Engineer: What surface of the target does this nanobody cover?

Analyst: A patch of strands and adjoining loops, with both charged and hydrophobic side chains, on a DUF2147 domain-containing protein from Burkholderiales.

Engineer: The target sequence is: MMRSMVFLMCSLAALQSAVAATASDVTGLWRSADGQAIIEFKACPDAPSAICGTLVWETTADKADTSCGVHIAKLKSFDGEAWRDGWVYDPRNNKYYKGVVRTNEKGLLIRAYIGTEMLGETEQLTREASLPTAPVCKK

The starting nanobody is: EVQLVESGGGLVQPGRSLTLSCAASGFKGIFKTMGWYRQAPGKQRELVAAIDRLEANYADSVKGRFTISRDNAKNSIYLQMNSLRPEDTALYYCAAIILKTEILYWGQGTQVTVSS

A model of the two together, with the target as the first chain:
């Protein structure tokens, strides 16, 4: 007499829900990859449906050639994942690019490109709770 | 002089795999963004895949079948092409961009032919 125990394995396929990005996820203070600058993203004062980025701190904030107060980005539309239809500005080389701004689990992603979005460069920024106490952006 | 040299092209049967390689030389750094374009006869050149420091991006027609990777020590990129189809037949070009100067560099191309 063979006792066959048949284990019926019920495979429950767990559906993994992706957390949807929201338009406001990009707001706040973000430190650049090289650690030398902090950018603030918030609704544009002149266009509340757009998002604007401003340089609000840098290691050289006390120098005459500081980029304090420079408008780094303006993106006009959010597509459910990323802010698009705008520009990003690099004050180090005085150049404007087309831009995409979004978040992931590690922070903020700023993508700059010319022509096709697929052939660009992305910088990862990390969230900051507050600005450093020094040097102070006076402009 | 900057040179991009592609290799690994050939004739393969549908459903098979190929790996393309592109080595960059004559540049005193590491390209931040490199990619693969392709051009089939009578068609416009199209971007297939690109990779920067943080992410890889793919054309919809190759997602799930092609994988781009890079080796910064060799200043090289690779394209693993799986599940090849006749419509993947093209001349494949390596490209590198320096975004700061807007200079785009091209290789001479390597032919991939997918035919039974």
């Amino acid at each position: 007499m063979m006792r066959s125990m048949v284990f019926l394995m019920c495979s429950l396929a767990a559906l993994q829900s992706a957390v949807a990005a929201t338009a406001s996820d990009v707001t706040g203070l973000w430190r650049s990859a090289d650690g030398q600058a902090i950018i603030e993203f918030k609704a544009c004062p002149d266009a509340p449906s757009a998002i604007c980025g401003t340089l609000v701190w840098e290691t050289t904030a006390d120098k005459a050639d500081t980029s304090c107060g420079v408008h780094i980005a303006k993106l006009k539309s959010f597509d459910g994942e990323a802010w698009r239809d705008g520009w990003v500005y690099d004050p180090r080389n005085n150049k404007y690019y087309k831009g995409v701004v979004r978040t992931n689990e590690k922070g903020l992603l700023i993508r700059a490109y010319i022509g096709t979005e697929m052939l660009g460069e992305t910088e990862q920024l990390t969230r900051e709770a507050s600005l450093p106490t020094a040097p102070v952006c006076k402009k | 002089e900057v040179q991009l040299v592609e290799s690994g092209g050939g004739l393969v049967q549908p459903g098979r795999s190929l790996t393309l390689s592109c080595a960059a030389s004559g540049f005193k750094g590491i390209f931040k963004t490199m990619g693969w374009y392709r051009q089939a006869p009578g068609k416009q050149r199209e971007l297939v895949a690109a990779i920067d420091r943080l992410e890889a991006n793919y054309a919809d027609s190759v997602k799930g079948r092609f994988t781009i990777s890079r080796d910064n020590a060799k200043n090289s990129i690779y394209l693993q092409m799986n599940s090849l189809r006749p419509e993947d037949t093209a001349l494949y070009y390596c490209a590198a961009i320096i975004l700061k100067t807007e200079i785009l560099y091209w290789g001479q191309g390597t032919q991939v032919t997918v035919s039974s």

Analyst: Numbering runs sequentially along each chain, without an antibody scheme. Nothing here is measured in a lab: the structures are predicted, and each effect is judged by a computed interface score.

Engineer: The first trial puts asparagine in place of Thr33 in the binder's CDR1 and tryptophan in place of Leu99 in CDR3. What happens?

Analyst: Thr33 hydrogen-bonds to the backbone of target Gly120, while Leu99 rests against target Tyr97, Ala112, Ile114 and Glu121. The pair is predicted to bind worse than the start. No reliable pose emerges, and neither replacement can be blamed individually.

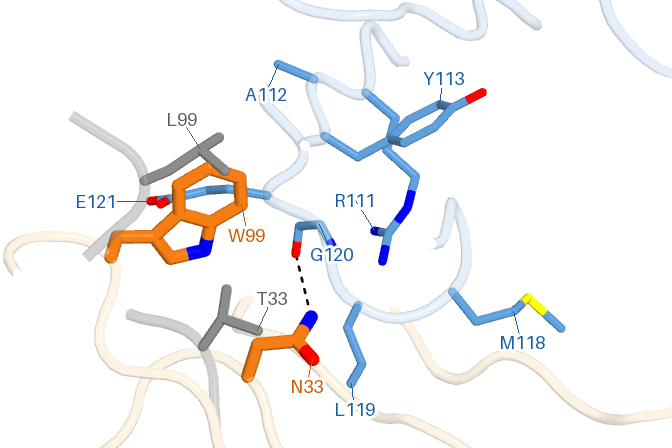
Asparagine in place of Thr33 and tryptophan in place of Leu99, with old side chains gray, new ones orange and target residues, including Ala112, Gly120 and Glu121, blue. In every panel, a dashed line is a polar contact in that particular model; the text counts only contacts that most of the models share.

Engineer: What about arginine in place of Thr33, on its own?

Analyst: Replacing that partner of target Gly120 is disfavored by the calculation, so the start remains the best design so far. Arginine may be too long here, but the binder's placement is too uncertain to tell.

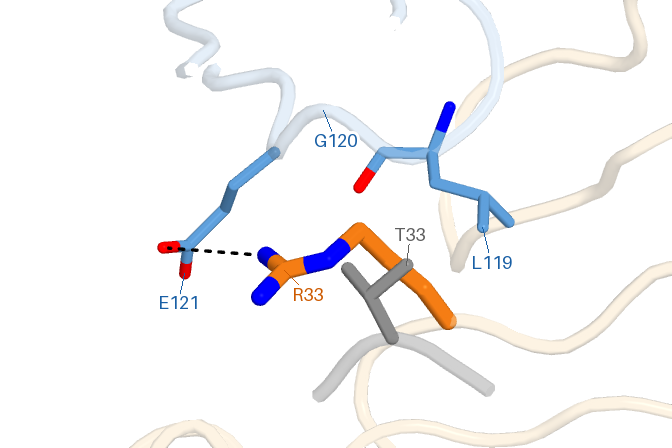
Arginine in place of Thr33, beside target Leu119, Gly120 and Glu121.

Engineer: And valine in place of Leu54, in CDR2?

Analyst: Leu54 lies along target strand residues Thr122, Glu123 and Gln124. The variant is expected to be a much stronger binder and becomes the best design so far. Valine keeps the Thr122 and Glu123 contacts, while binder Lys32 gains a salt bridge to target Glu121 and binder Asp52 packs against target Thr122. The shorter side chain may let its neighbors settle against the strand.

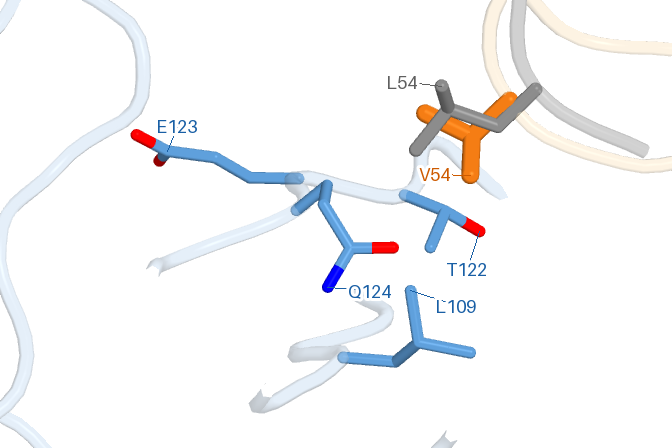
Valine in place of Leu54, with target Thr122, Glu123 and Gln124.

Engineer: Carrying Val54 forward, how does serine in place of Glu55 fare?

Analyst: This CDR2 glutamate forms salt bridges with target Arg102 and Arg111 and a hydrogen bond with Thr122. Serine is far inferior by the score. It only grazes Arg111 and Thr122, and probably lacks both the reach and the charge to hold the arginines.

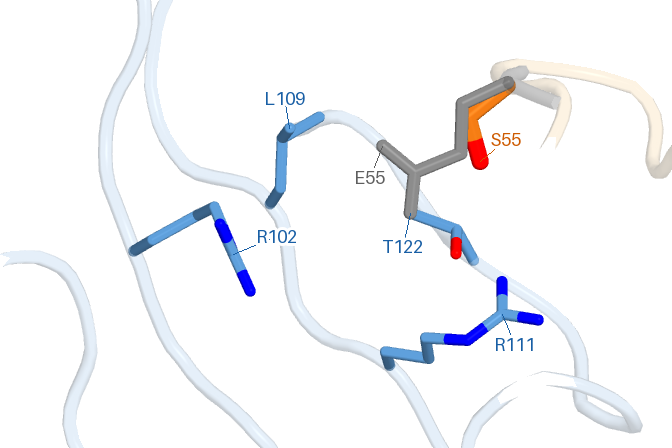
Serine in place of Glu55, with target Arg102, Arg111 and Thr122.

Engineer: What does tyrosine in place of Ala50 do?

Analyst: Ala50, in CDR2, lightly brushes target Met118 and Leu119. The replacement is predicted to be strongly deleterious. Tyrosine hydrogen-bonds to target Arg111 and Glu117 and presses on Met118, but the pose shifts, and binder Thr33 and Leu47 lose their packing against Leu119. The ring seems to gain its contacts by displacing the binder.

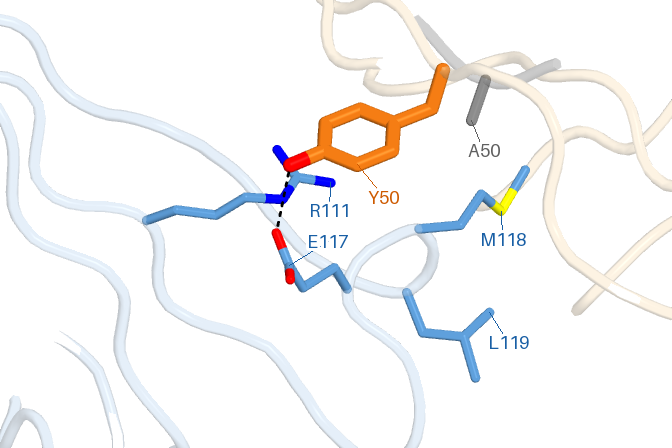
Tyrosine in place of Ala50, with target Arg111, Glu117, Met118 and Leu119.

Engineer: And tyrosine in place of Leu99?

Analyst: Leu99 now nestles among target Tyr97, Ala112, Tyr113, Ile114 and Glu121. This variant is predicted to bind much worse. The tyrosine finds no consistent contact with the target, suggesting that a larger ring with a polar tip does not fit the leucine's niche.

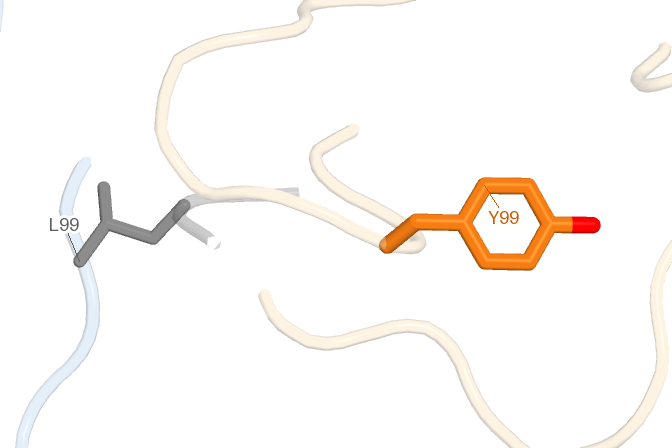
Tyrosine in place of Leu99, with the old binder laid onto the new pose and no target residue close enough to draw.

Engineer: The next trial puts serine in place of Lys100 and glycine in place of Glu102, both in CDR3. What follows?

Analyst: Lys100 leans on target Asn93, while Glu102 forms a salt bridge with target Lys95 and touches Ile114. The pair is favored by the calculation, and both replacements join the best design so far. Ser100 merely skims target Asn93, Lys95 and Tyr97, and Gly102 hardly reaches Ile114. These thinner contacts do not explain the gain, and neither replacement can be credited alone.

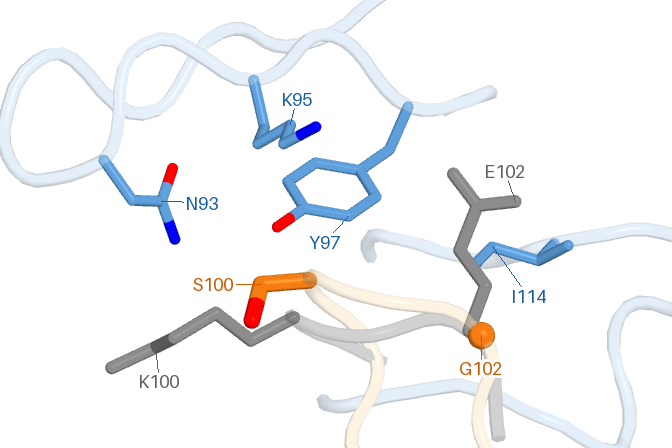
Serine in place of Lys100 and glycine in place of Glu102, with target Asn93, Lys95, Tyr97 and Ile114.

Engineer: From there, what about tyrosine in place of Lys32 and tryptophan in place of Ser100?

Analyst: Lys32, in CDR1, rests on target Glu121, and Ser100 has only those glancing contacts. The combination is expected to be a weaker binder. Tyrosine still meets Glu121, and tryptophan engages no more than serine does. Losing a positive charge beside Glu121 could matter, but the two effects cannot be separated.

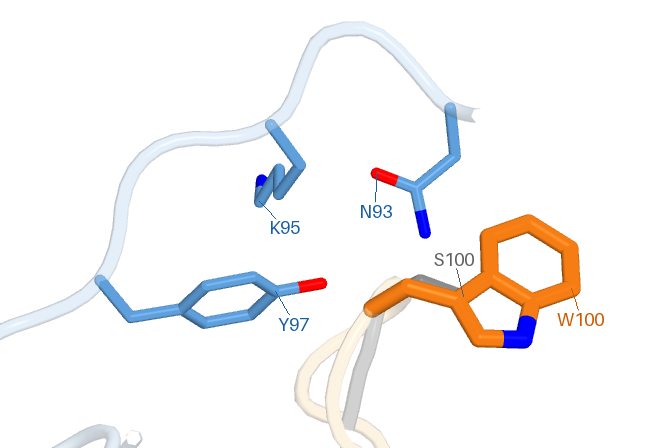
Tryptophan in place of Ser100, with target Asn93, Lys95 and Tyr97.

Engineer: How does tyrosine in place of Glu55 compare?

Analyst: Glu55 still bridges target Arg102 and Arg111 and bonds to Thr122. The calculation strongly disfavors the replacement. Tyrosine hydrogen-bonds to Arg102 and lies against target Leu109, Arg111 and Thr122, but forms no salt bridge. Taken with serine, this suggests that the site calls for negative charge as well as reach.

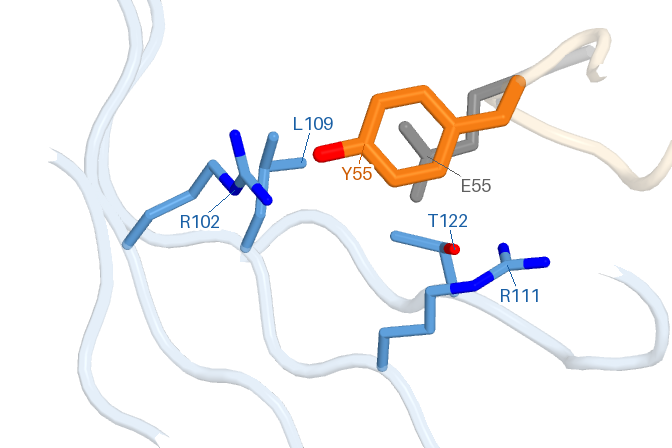
Tyrosine in place of Glu55, with target Arg102, Leu109, Arg111 and Thr122.

Engineer: And histidine in place of Ala50?

Analyst: Here the alanine just grazes target Met118. With histidine, the design is predicted to bind far worse. The ring contacts Met118 and hydrogen-bonds to target Arg111, while binder Glu55 loses its salt bridge to that arginine. As with tyrosine at this position, added bulk appears to disrupt more useful contacts nearby.

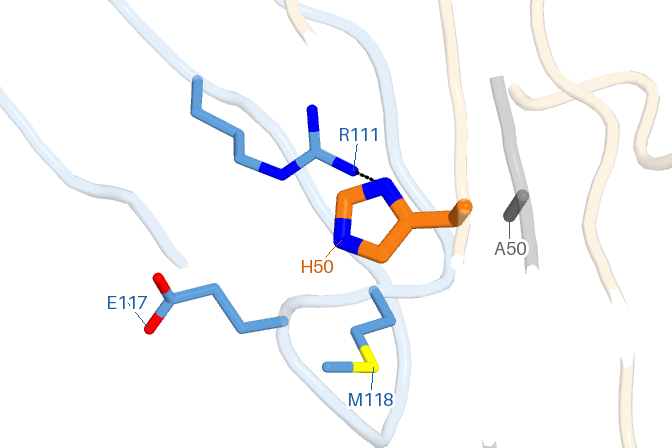
Histidine in place of Ala50, with target Arg111, Glu117 and Met118.

Engineer: What happens with asparagine in place of Thr33 as a single replacement?

Analyst: Threonine holds the backbone of target Gly120 through a hydrogen bond. By the score, asparagine is far inferior. It makes that bond too, so the contacts do not account for the drop. Threonine's compact, branched shape may be what matters.

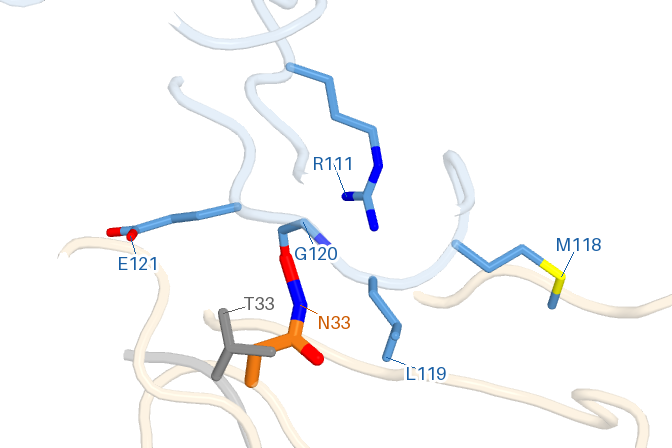
Asparagine in place of Thr33, with target Leu119, Gly120 and Glu121.

Engineer: And glycine in place of Asp52, in CDR2?

Analyst: Asp52 forms a salt bridge with target Arg111 and sits against Glu121. Glycine is predicted to be highly deleterious. Only a faint touch on Glu121 remains, although binder Thr33 and Arg53 gain hydrogen bonds to that residue. Removing the side chain may leave a gap and loosen the loop.

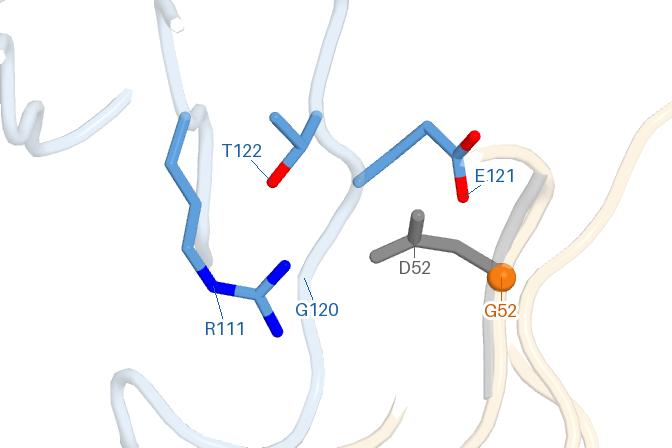
Glycine in place of Asp52, with target Arg111, Gly120, Glu121 and Thr122.

Engineer: What about asparagine in place of Asp52?

Analyst: That keeps the size but removes the charge facing target Arg111. It is predicted to be neutral, and Asp52 stays. Asparagine hydrogen-bonds to target Thr122 and the Gly120 backbone, so well-placed polar contacts can apparently stand in for this salt bridge.

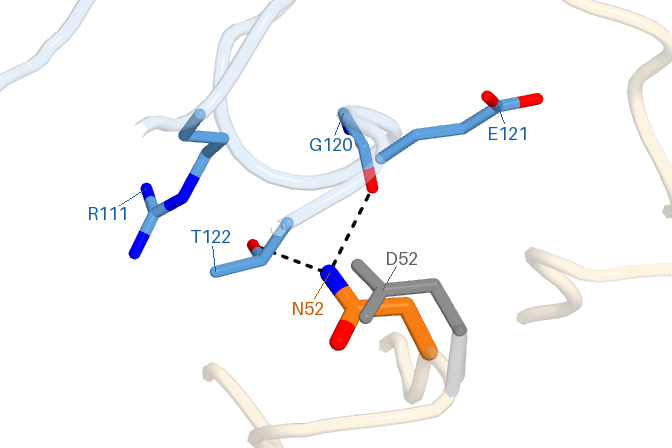
Asparagine in place of Asp52, with target Arg111, Gly120, Glu121 and Thr122.

Engineer: In CDR3, how does leucine in place of Ile97 fare?

Analyst: In the best design so far, Ile97 has no lasting contact with the target. The leucine variant is predicted to bind better and is carried forward. It packs against target Leu119, probably because branching farther from the backbone brings its hydrophobic tip within reach.

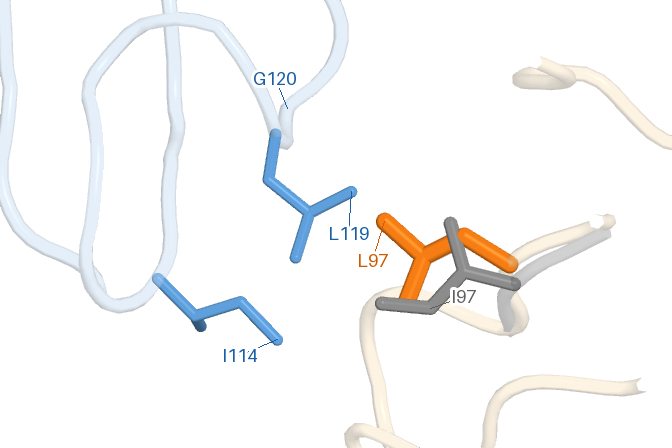
Leucine in place of Ile97, with target Ile114, Leu119 and Gly120.

Engineer: And phenylalanine in place of Leu104, in the same loop?

Analyst: Leu104 makes only slight contact with target Leu119. The replacement is disfavored by the calculation. Phenylalanine sits against Leu119, and binder Leu97 gains contact with target Ile114, so the contacts alone leave the decline unexplained.

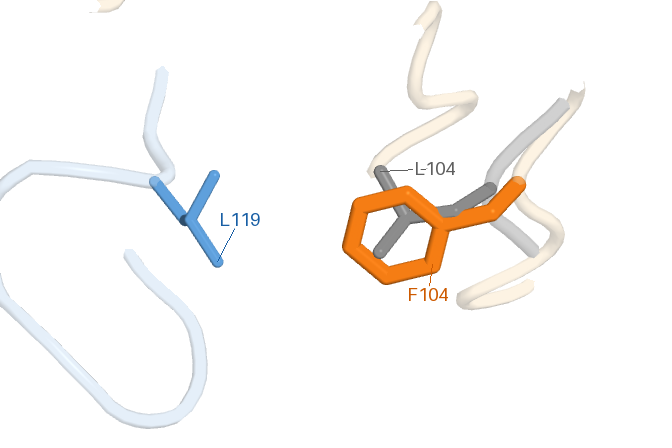
Phenylalanine in place of Leu104, beside target Leu119.

Engineer: What does threonine in place of Val54 do?

Analyst: Val54 lies against target Thr122 and Glu123. This variant is expected to be a weaker binder. Threonine keeps touching Thr122 and hydrogen-bonds to its backbone, but loses Glu123. The two side chains have similar shapes, so the new bond may not repay the cost of taking a hydroxyl out of water.

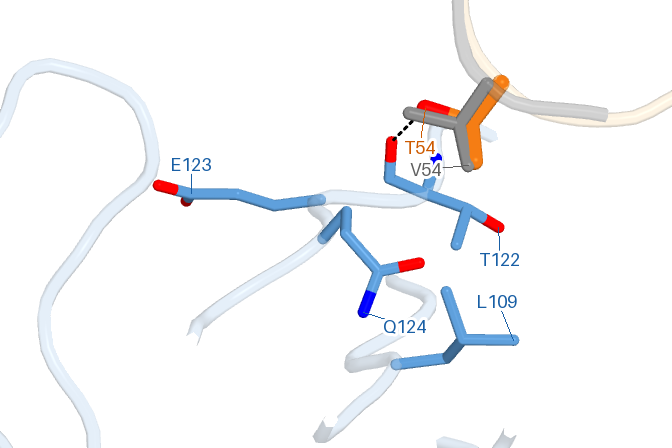
Threonine in place of Val54, with target Thr122, Glu123 and Gln124.

Engineer: And phenylalanine in place of Gly102?

Analyst: The binder's glycine scarcely meets target Ile114. Phenylalanine is inferior by the score. It packs against target Tyr97 and Ile114, while binder Leu99 loses contact with target Tyr113. The ring may crowd the niche that Leu99 occupies.

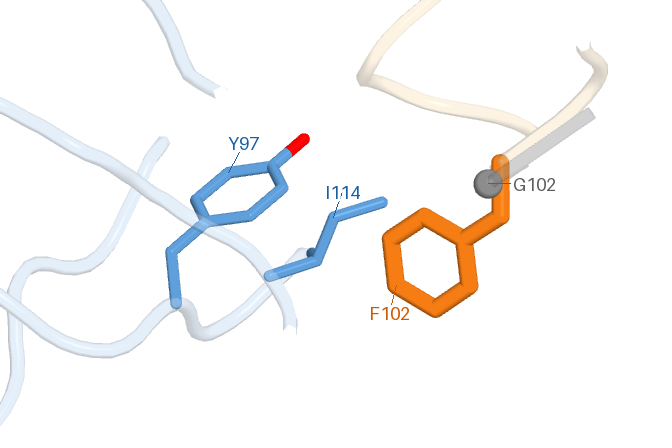
Phenylalanine in place of Gly102, with target Tyr97 and Ile114.

Engineer: What about tryptophan in place of Asp52 together with isoleucine in place of Leu99?

Analyst: Asp52 engages target Arg111, Glu121 and the Thr122 backbone, and Leu99 sits among target Tyr97, Ala112, Tyr113, Ile114 and Glu121. The pair is predicted to bind far worse, and yields no trustworthy model of the complex. Tryptophan's bulk, isoleucine's branching or both could be responsible.

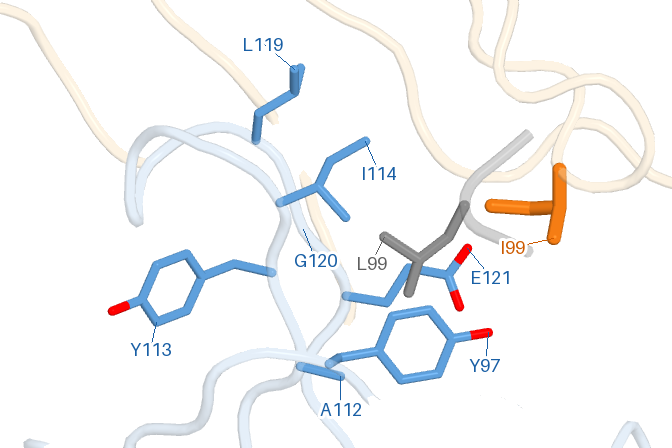
Isoleucine in place of Leu99, with the variant laid onto the earlier design's pose, near target Tyr97, Ala112, Tyr113 and Ile114.

Engineer: Which design is best overall?

Analyst: The one with valine in place of Leu54, leucine in place of Ile97, serine in place of Lys100 and glycine in place of Glu102. It is expected to be a much stronger binder than the start, and its interface is predicted with confidence.

Its sequence is: EVQLVESGGGLVQPGRSLTLSCAASGFKGIFKTMGWYRQAPGKQRELVAAIDRVEANYADSVKGRFTISRDNAKNSIYLQMNSLRPEDTALYYCAALILSTGILYWGQGTQVTVSS

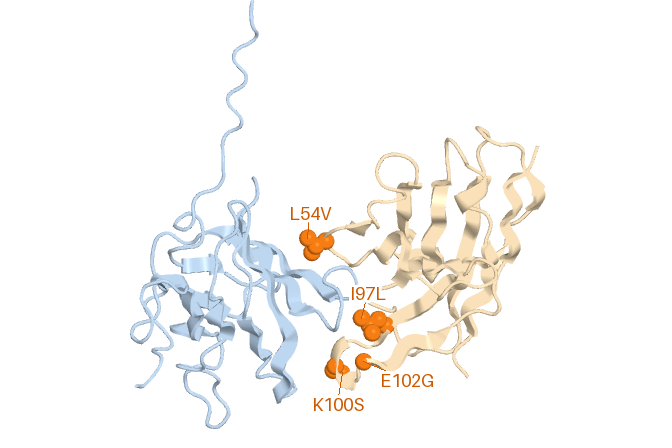
The whole final complex, with the target pale blue, the binder pale orange and side chains that differ from the start as orange spheres.

Engineer: So what does this target want from a binder?

Analyst: The predictions favor a polar center flanked by modestly sized hydrophobic side chains. Binder Glu55 supplies a long, acidic partner for target Arg102 and Arg111. Binder position 52 suits a short polar residue, aspartate or asparagine, and Thr33 bonds to the backbone of target Gly120.

Around that center, they favor Val54 against target Thr122 and Glu123, Leu97 against target Leu119, and Leu99 in the niche beside target Tyr97 and Ile114. Binder Asn57 and framework Leu47 cover target Met118, though neither is varied. Small residues at binder positions 100 and 102 are favored as a pair.

The predictions argue against removing the charge at binder position 55 or the side chain at 52, lengthening the side chain at 33, making 54 polar, and putting aromatic rings at 50, 99, 102 or 104. On this surface they favor a close fit over extra bulk, even when the bulk adds contacts.